Engineer: The target is a glycosyl transferase family protein from Pasteurellaceae: MVTNYIISLISADIRRSHINKEFSSKNIKFEFFDAFQPLGKENIIENILPQLNKNTVLTVGEKGCLISHLLLWQKCIDEDMPYISILSNNF

The starting minibinder is: MSKIIIYKDFVILEGESSSIEYLKAIIEFGIKYVDKLIEEAEKEKDKKKLKKLKRLKKRLEKVKKDIKKL

Predicted starting complex, target first:
Amino acid sequence: MVTNYIISLISADIRRSHINKEFSSKNIKFEFFDAFQPLGKENIIENILPQLNKNTVLTVGEKGCLISHLLLWQKCIDEDMPYISILSNNF
Amino acid sequence: MSKIIIYKDFVILEGESSSIEYLKAIIEFGIKYVDKLIEEAEKEKDKKKLKKLKRLKKRLEKVKKDIKKL
Repeated sequence: MVTNYIISLISADIRRSHINKEFSSKNIKFEFFDAFQPLGKENIIENILPQLNKNTVLTVGEKGCLISHLLLWQKCIDEDMPYISILSNNF
Repeated sequence: MSKIIIYKDFVILEGESSSIEYLKAIIEFGIKYVDKLIEEAEKEKDKKKLKKLKRLKKRLEKVKKDIKKL
């Protein structure tokens, strides 16, 4: 059974509750991944991907979700996972 | 909701058509990030990690080309 990693803000209680209900009712295995929050973390972003600090098209939320995807890609590589399934909602 | 699956041999992207430009951005920035990880793996002389990253880069480049057709 495939574990789905759902990128979501840790503070998004209502949305997480809805996902819990929906996925549990469908027997979908999942874990939340606390979305990266980029405000005030420009130094961290510079170490991860400096080009993203220079990007003016993506919103803060989109940058956070994008970084969260990349961190999960790194997890897949670091833990020698055969694959990783990532779910997100791009606002 | 958008879904990305990274497999050893292929990458699957699922999502609404309104998500396509965002998925393209993830792939483009993802390739740049993987390039950085390759450079780090080369400096560390980690051949196992380097092989995995080069495979991932090849798959991401193929996905980038396929997404252009959308």

Analyst: All structures and binding changes here are computed predictions, not experimental observations.

Engineer: The first step swaps binder tyrosine 33 to serine, in helix 1. What happens?

Analyst: The starting design has no reliable pose, so Tyr33 has no known partners. The variant ranks lower and is dropped. Its placement is also uncertain, leaving no contacts to explain why.

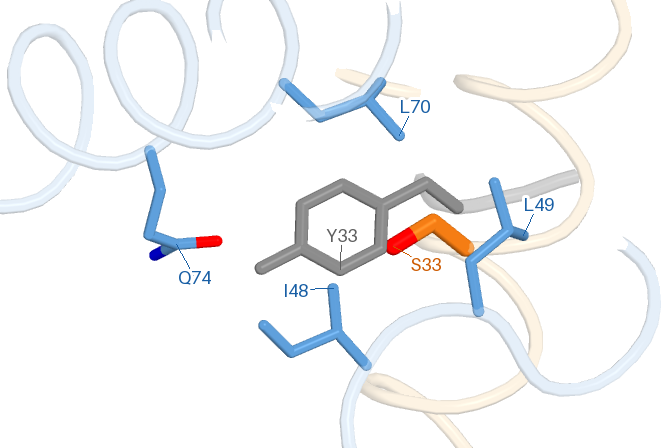
Tyrosine 33 to serine near target Ile48, Leu49, Leu70 and Gln74, with the old side chain gray, the new one orange and target residues blue. Dashes in these pictures mark polar contacts in a single prediction; the discussion ignores those that don't recur across predictions.

Engineer: What about serine 19 to valine and phenylalanine 29 to methionine in helix 1, with lysine 52 to leucine in helix 2?

Analyst: Their original contacts are equally unknown. The combination scores below the parent sequence, our best so far. No dependable pose emerges, and no single swap can be blamed.

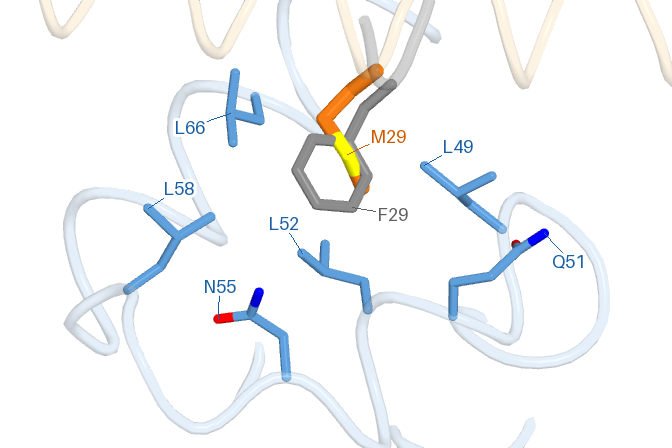
Phenylalanine 29 to methionine, with target Leu49, Gln51, Leu52 and Leu66.

Engineer: And isoleucine 27 to tyrosine, lysine 32 to glutamate and tyrosine 33 to valine, all in helix 1?

Analyst: Predicted affinity is lower. Neither design docks convincingly, so the effects of reversing a charge and resizing side chains cannot be untangled.

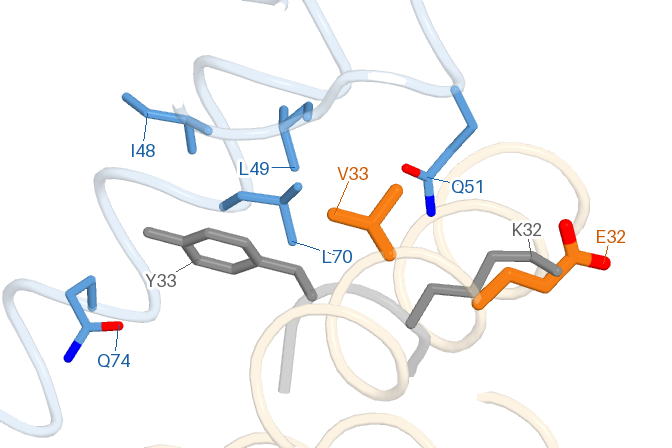
Tyrosine 33 to valine and lysine 32 to glutamate, with target Ile48, Gln51, Leu70 and Gln74.

Engineer: How does isoleucine 6 to glutamate, in strand 1, fare?

Analyst: It ranks lower, and the starting sequence stays. A hydrophobic side chain becomes charged, but the pose is too uncertain to say what either touches.

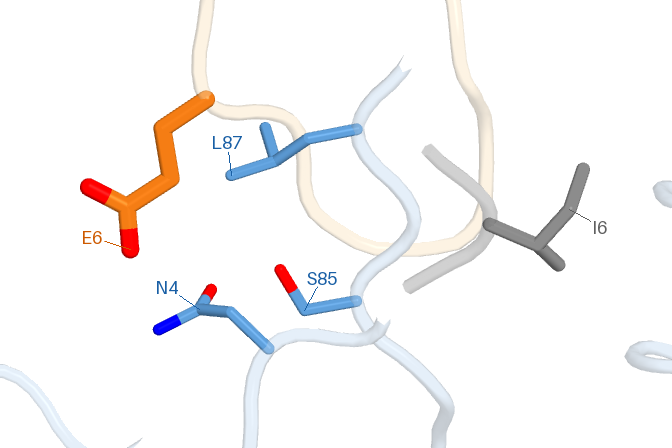
Isoleucine 6 to glutamate, with the old binder laid onto the new pose, beside target Asn4, Ser85 and Leu87.

Engineer: Next is isoleucine 26 to leucine, in helix 1, again without known contacts.

Analyst: This is predicted to be advantageous and becomes the parent sequence. A credible pose appears, with Leu26 against target Leu66, His69 and Trp73. Leucine branches farther from the backbone than isoleucine, which may suit both the binder's helix and this patch.

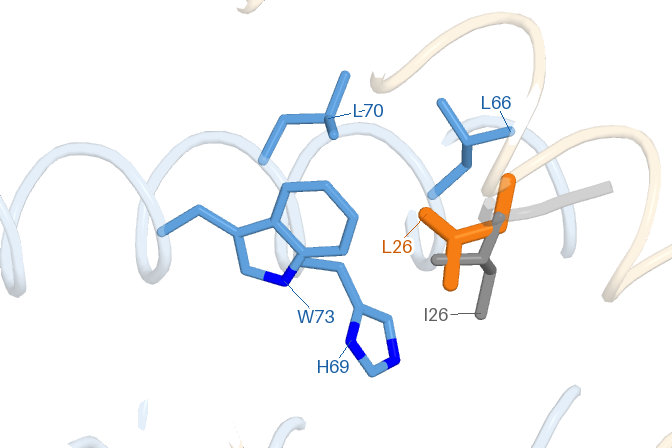
Isoleucine 26 to leucine, with target Leu66, His69, Leu70 and Trp73.

Engineer: What of lysine 8 to leucine, leucine 26 to valine and tyrosine 33 to valine together?

Analyst: Lys8, in a loop, touches target Pro82 and shares a backbone hydrogen bond with it. Leu26 holds the patch just described, while Tyr33 meets target Ile48, Leu70 and Gln74, hydrogen bonding to the glutamine. The variant scores far below the parent sequence. The pose becomes unreliable again, plausibly because both valines are too short, though no swap is isolated.

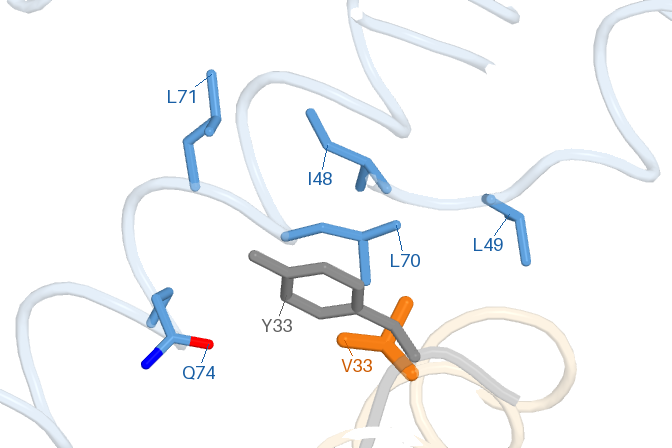
Tyrosine 33 to valine, with target Ile48, Leu49, Leu70 and Gln74.

Engineer: Suppose we swap lysine 49 to phenylalanine, in helix 2.

Analyst: Lys49 lies against target Ile77 and forms a salt bridge with Asp78. The swap is predicted to be highly damaging. No trustworthy pose remains. Phenylalanine cannot pair with the aspartate, suggesting that the charge helps position the binder.

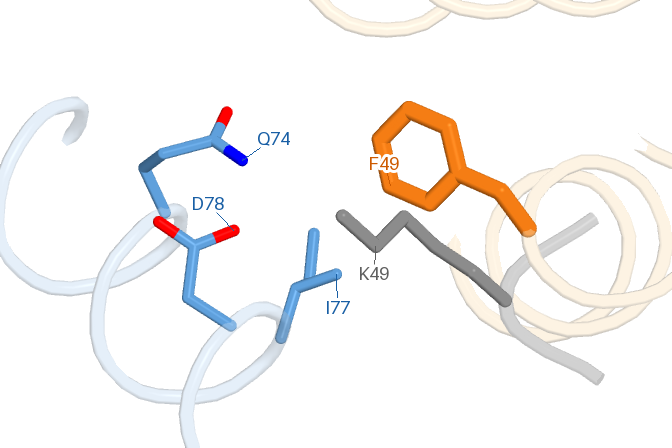
Lysine 49 to phenylalanine, with target Gln74, Ile77 and Asp78.

Engineer: What does leucine 37 to isoleucine do, in helix 1?

Analyst: Leu37 rests on target Gln74. With isoleucine, predicted affinity is lower. Ile37 only grazes that glutamine, and binder Tyr22 loses contact with target Cys65. Branching next to the backbone probably fits less well here.

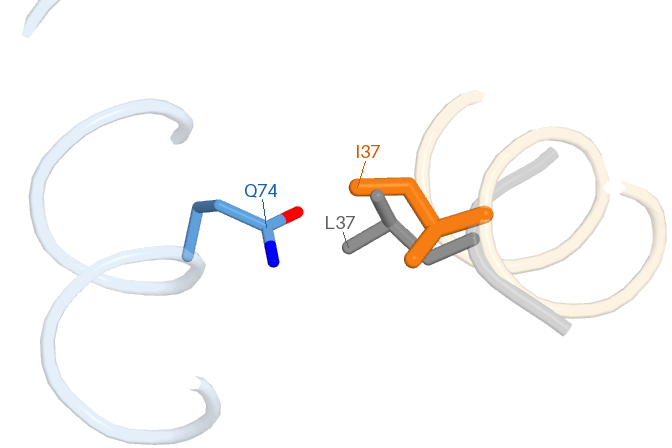
Leucine 37 to isoleucine, with target Gln74.

Engineer: And serine 19 to glycine, in the same helix?

Analyst: Ser19 just brushes target Glu62 and Asn90. The variant ranks lower. Gly19 makes faint contact with target Phe91, and binder Lys8 comes away from target Pro82. Such light contacts explain little, but glycine's flexibility may loosen the helix.

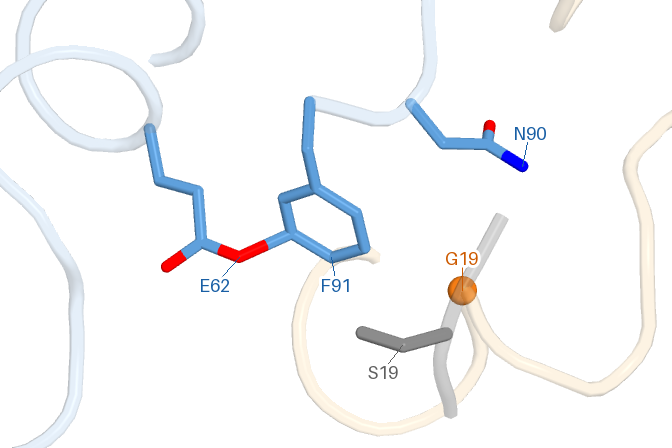
Serine 19 to glycine, with target Glu62, Asn90 and Phe91.

Engineer: How about isoleucine 6 to leucine?

Analyst: Ile6 sits against target Trp73 and Ile84, with a backbone hydrogen bond to Ile84. The swap is predicted to be tolerated, without a gain, so Ile6 stays. Leu6 hardly reaches Ile84, and binder Lys8 leaves target Pro82. Meanwhile, binder Tyr33 gains target Leu49, and binder Lys52 hydrogen bonds to the backbone of target Met81, perhaps compensating.

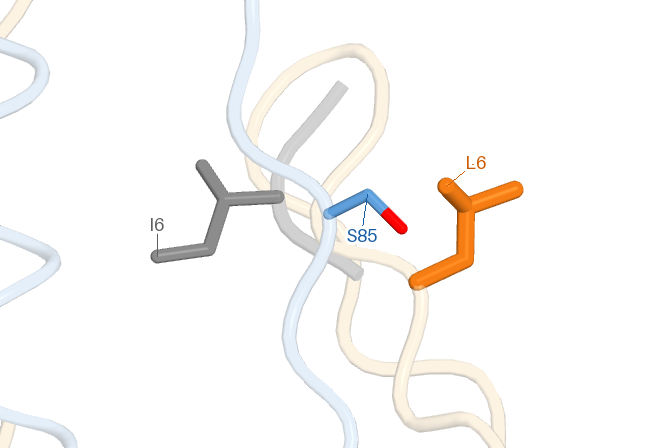
Isoleucine 6 to leucine, with the old binder laid onto the new pose, beside target Ser85.

Engineer: The next step is lysine 36 to tyrosine, in helix 1.

Analyst: Lys36 hydrogen bonds to the backbone of target Asn47. Tyrosine scores above it and is carried forward. The ring lies on target Ile48, and covering that hydrophobic side chain may be worth more than an exposed hydrogen bond. The gain comes despite binder Ile6 losing its backbone bond to target Ile84, and binder Tyr7 its contact with target Tyr83.

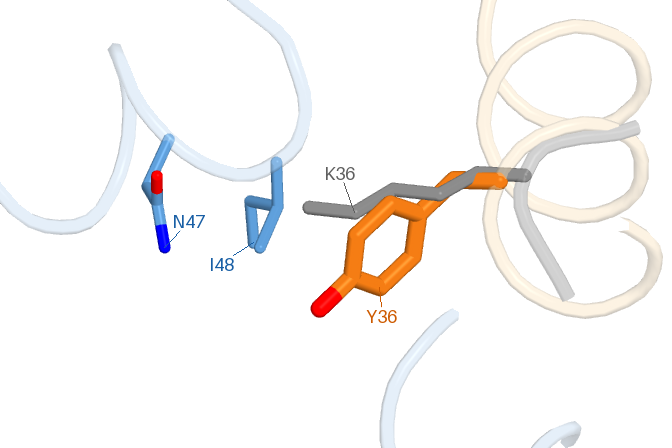
Lysine 36 to tyrosine, with target Asn47 and Ile48.

Engineer: What about tyrosine 33 to phenylalanine, with lysine 48 to arginine in helix 2?

Analyst: Tyr33 contacts target Ile48, Leu49, Leu70 and Gln74, still hydrogen bonding to Gln74. Lys48 forms a salt bridge with target Asp80. The pair ranks higher, and both are kept. Phe33 retains the packing without the hydrogen bond, so the ring seems to matter more than the hydroxyl. Arg48 preserves the salt bridge, and binder Tyr7 regains target Tyr83. Either swap could supply the gain.

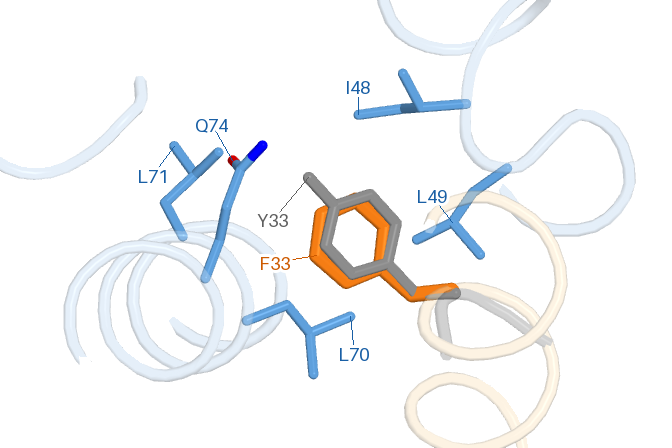
Tyrosine 33 to phenylalanine, with target Ile48, Leu49, Leu70 and Gln74.

Engineer: Now serine 2 to methionine and isoleucine 4 to valine in strand 1, plus tyrosine 22 to phenylalanine in helix 1?

Analyst: Ser2 and Ile4 make backbone hydrogen bonds to target Ser88 and Ile86 respectively, and Ile4 also touches target His69. Tyr22 lies against target Glu62, Cys65, Leu66 and Asn90, hydrogen bonding to the backbones of Glu62 and Leu66.

Predicted affinity is higher, and all three join the parent sequence. The strand's bonds survive, Phe22 gives up the hydroxyl's bonds, and Met2, Val4 and Phe22 all touch His69. Closer packing around that histidine may help, but the credit cannot be divided.

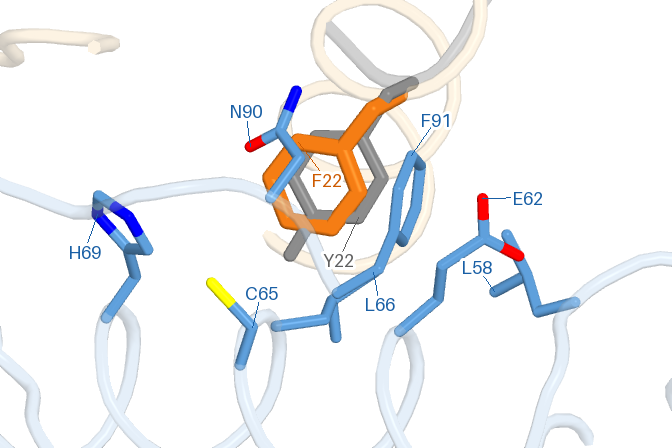
Tyrosine 22 to phenylalanine, with target Glu62, Cys65, Leu66, His69 and Asn90.

Engineer: And lysine 3 to arginine with lysine 52 to arginine?

Analyst: Lys3, in strand 1, rests on target Leu87. Lys52 touches target Ile77, hydrogen bonds to its backbone and pairs with Asp80. The variant scores level with the parent sequence and is not adopted. Arg3 only skims target Ile86 and Leu87. Arg52 keeps the packing and salt bridge, moving its hydrogen bond to the backbone of target Met81. Conserving the charges probably limits the effect.

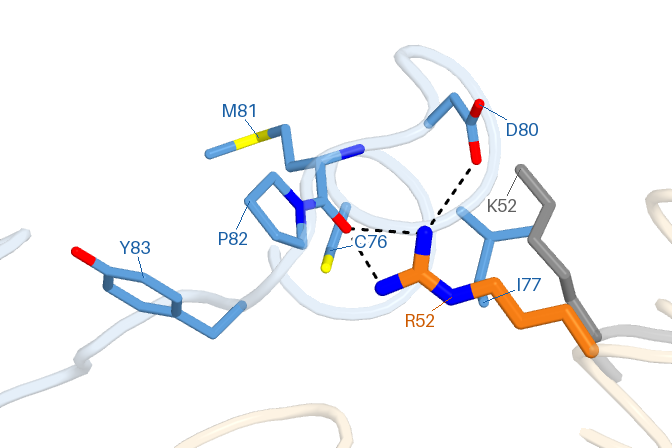
Lysine 52 to arginine, with target Ile77, Asp80 and Met81.

Engineer: What if lysine 52 to arginine comes with leucine 26 to methionine and glycine 30 to phenylalanine?

Analyst: Lys52 has the same partners as before. Leu26 now meets target His69, Leu70 and Trp73, while Gly30, a helical turn away, barely reaches Leu70 and Trp73. This set ranks far lower.

Phe30 presses on His69, Leu70 and Trp73, but Met26 is left grazing Leu66 and His69, and Arg52 has no lasting contact. Binder Met2 and Phe22 also lose His69. The new ring may wedge the helix away, although the swaps are not separated.

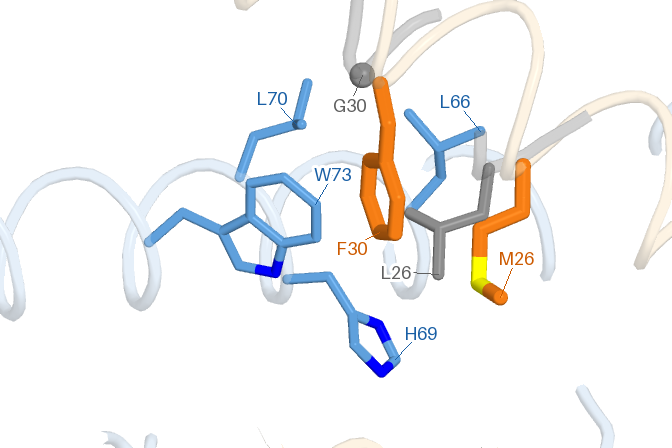
Leucine 26 to methionine and glycine 30 to phenylalanine, with target Leu66, His69, Leu70 and Trp73.

Engineer: How does isoleucine 6 to glutamate fare in the current parent sequence?

Analyst: Here Ile6 contacts target Trp73 and Ile84 and has its backbone bond to Ile84. Predicted affinity is much lower. Glu6 finds no steady partner, the pose shifts, and binder Met2 and Lys3 lose their hold on target Ser88 and Leu87. Since leucine is tolerated, the likely problem is a charge at a hydrophobic site.

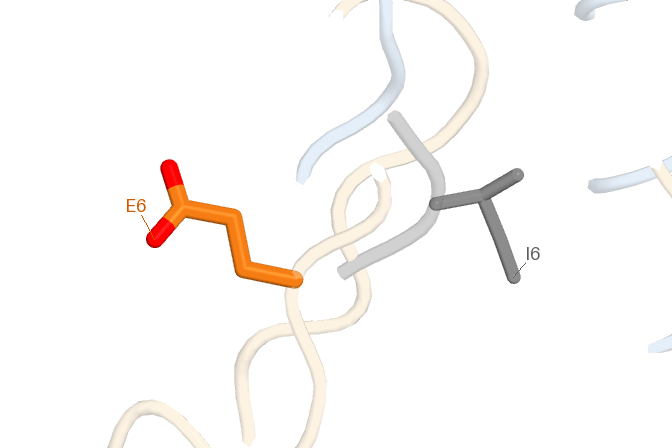
Isoleucine 6 to glutamate, with the old binder laid onto the new pose and no target residue close enough to draw.

Engineer: What about phenylalanine 29 to isoleucine?

Analyst: Phe29 nestles among target Leu49, Gln51, Leu52 and Leu66. The variant scores below the parent sequence. Ile29 touches the same residues, so the contacts do not explain the drop. A broad ring may simply fill the space better.

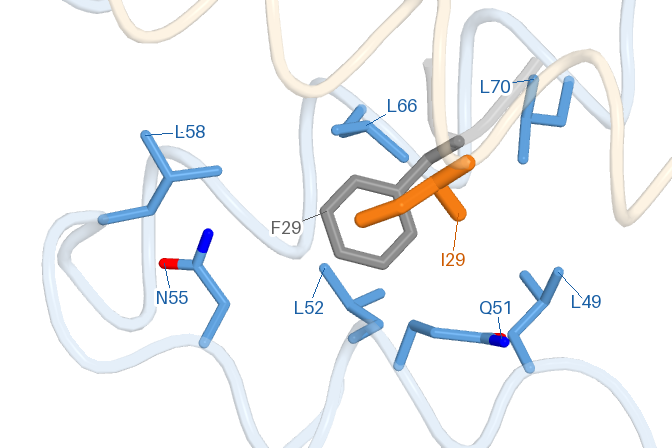
Phenylalanine 29 to isoleucine, with target Leu49, Gln51, Leu52 and Leu66.

Engineer: And isoleucine 5 to threonine, in strand 1?

Analyst: Ile5 lies against target Ser85. The swap is predicted to be advantageous and is kept. Thr5 has the same partner, and binder Met2 loses target His69, so contacts offer no clear reason. Threonine keeps the branching that strands favor, and its polarity may better suit a serine neighbor.

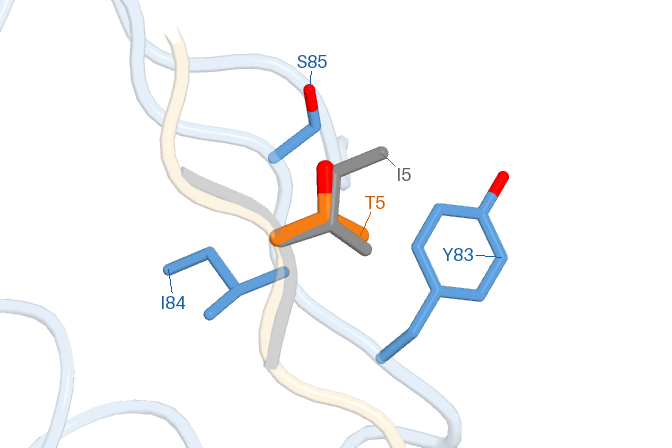
Isoleucine 5 to threonine, with target Tyr83, Ile84 and Ser85.

Engineer: What happens with valine 4 to alanine?

Analyst: Val4 touches target His69 and shares a backbone hydrogen bond with Ile86. Alanine ranks far lower. It keeps the bond but loses His69, while binder Met1, Thr5 and Phe29 lose target Leu87, Ser85 and Asn55 respectively. Isoleucine and valine both reach the histidine, so alanine is probably too small.

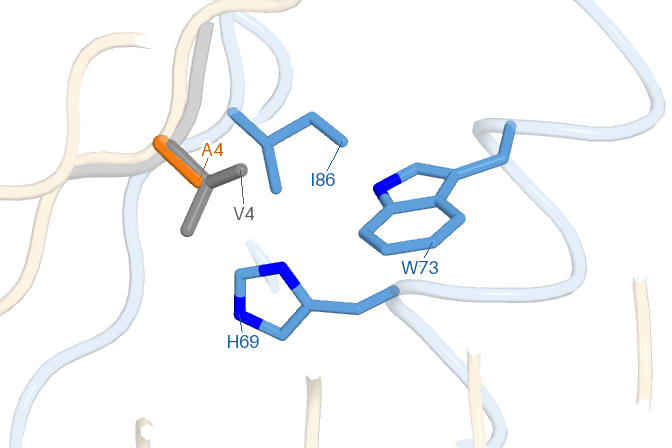
Valine 4 to alanine, with target His69, Trp73 and Ile86.

Engineer: Which design is best overall?

Analyst: The one reached with isoleucine 5 to threonine, which also carries Met2, Val4, Phe22, Leu26, Phe33, Tyr36 and Arg48. It ranks far higher than the start and has a confidently predicted interface.

Its sequence is: MMKVTIYKDFVILEGESSSIEFLKALIEFGIKFVDYLIEEAEKEKDKRKLKKLKRLKKRLEKVKKDIKKL

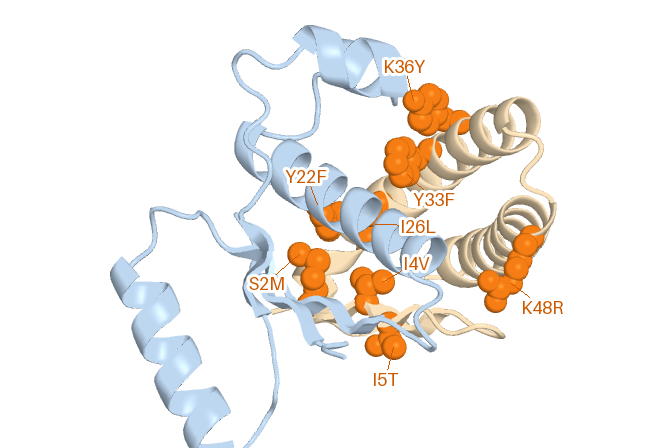
The final complex, with the target pale blue, the binder pale orange and side chains that differ from the start as orange spheres.

Engineer: So what does this target want from a binder?

Analyst: The predictions favor a strand that pairs, through binder positions 2, 4 and 6, with the backbone of target Ser88, Ile86 and Ile84. Position 4 needs enough bulk to reach target His69, position 6 suits isoleucine or leucine near target Trp73, and position 5 prefers threonine to isoleucine.

Along binder helix 1, they favor leucine at 26, against target Leu66, His69, Leu70 and Trp73, and leucine at 37, against Gln74. Aromatic rings at 22, 29, 33 and 36 cover the surrounding surface, including target Cys65, Leu52, Leu49 and Ile48.

On binder helix 2, the favored design places positive charges at 48, 49 and 52, facing target Asp78 and Asp80. Its leucines at 53, 56 and 60 cover target Ile77 and Trp73, though these are never varied.

The predictions argue against alanine at binder position 4, glutamate at 6, glycine at 19, serine at 33, isoleucine at 26, 29 or 37, and trading the charge at 49 for a ring. Bulk at 30 also looks risky, though that evidence comes only from combined swaps.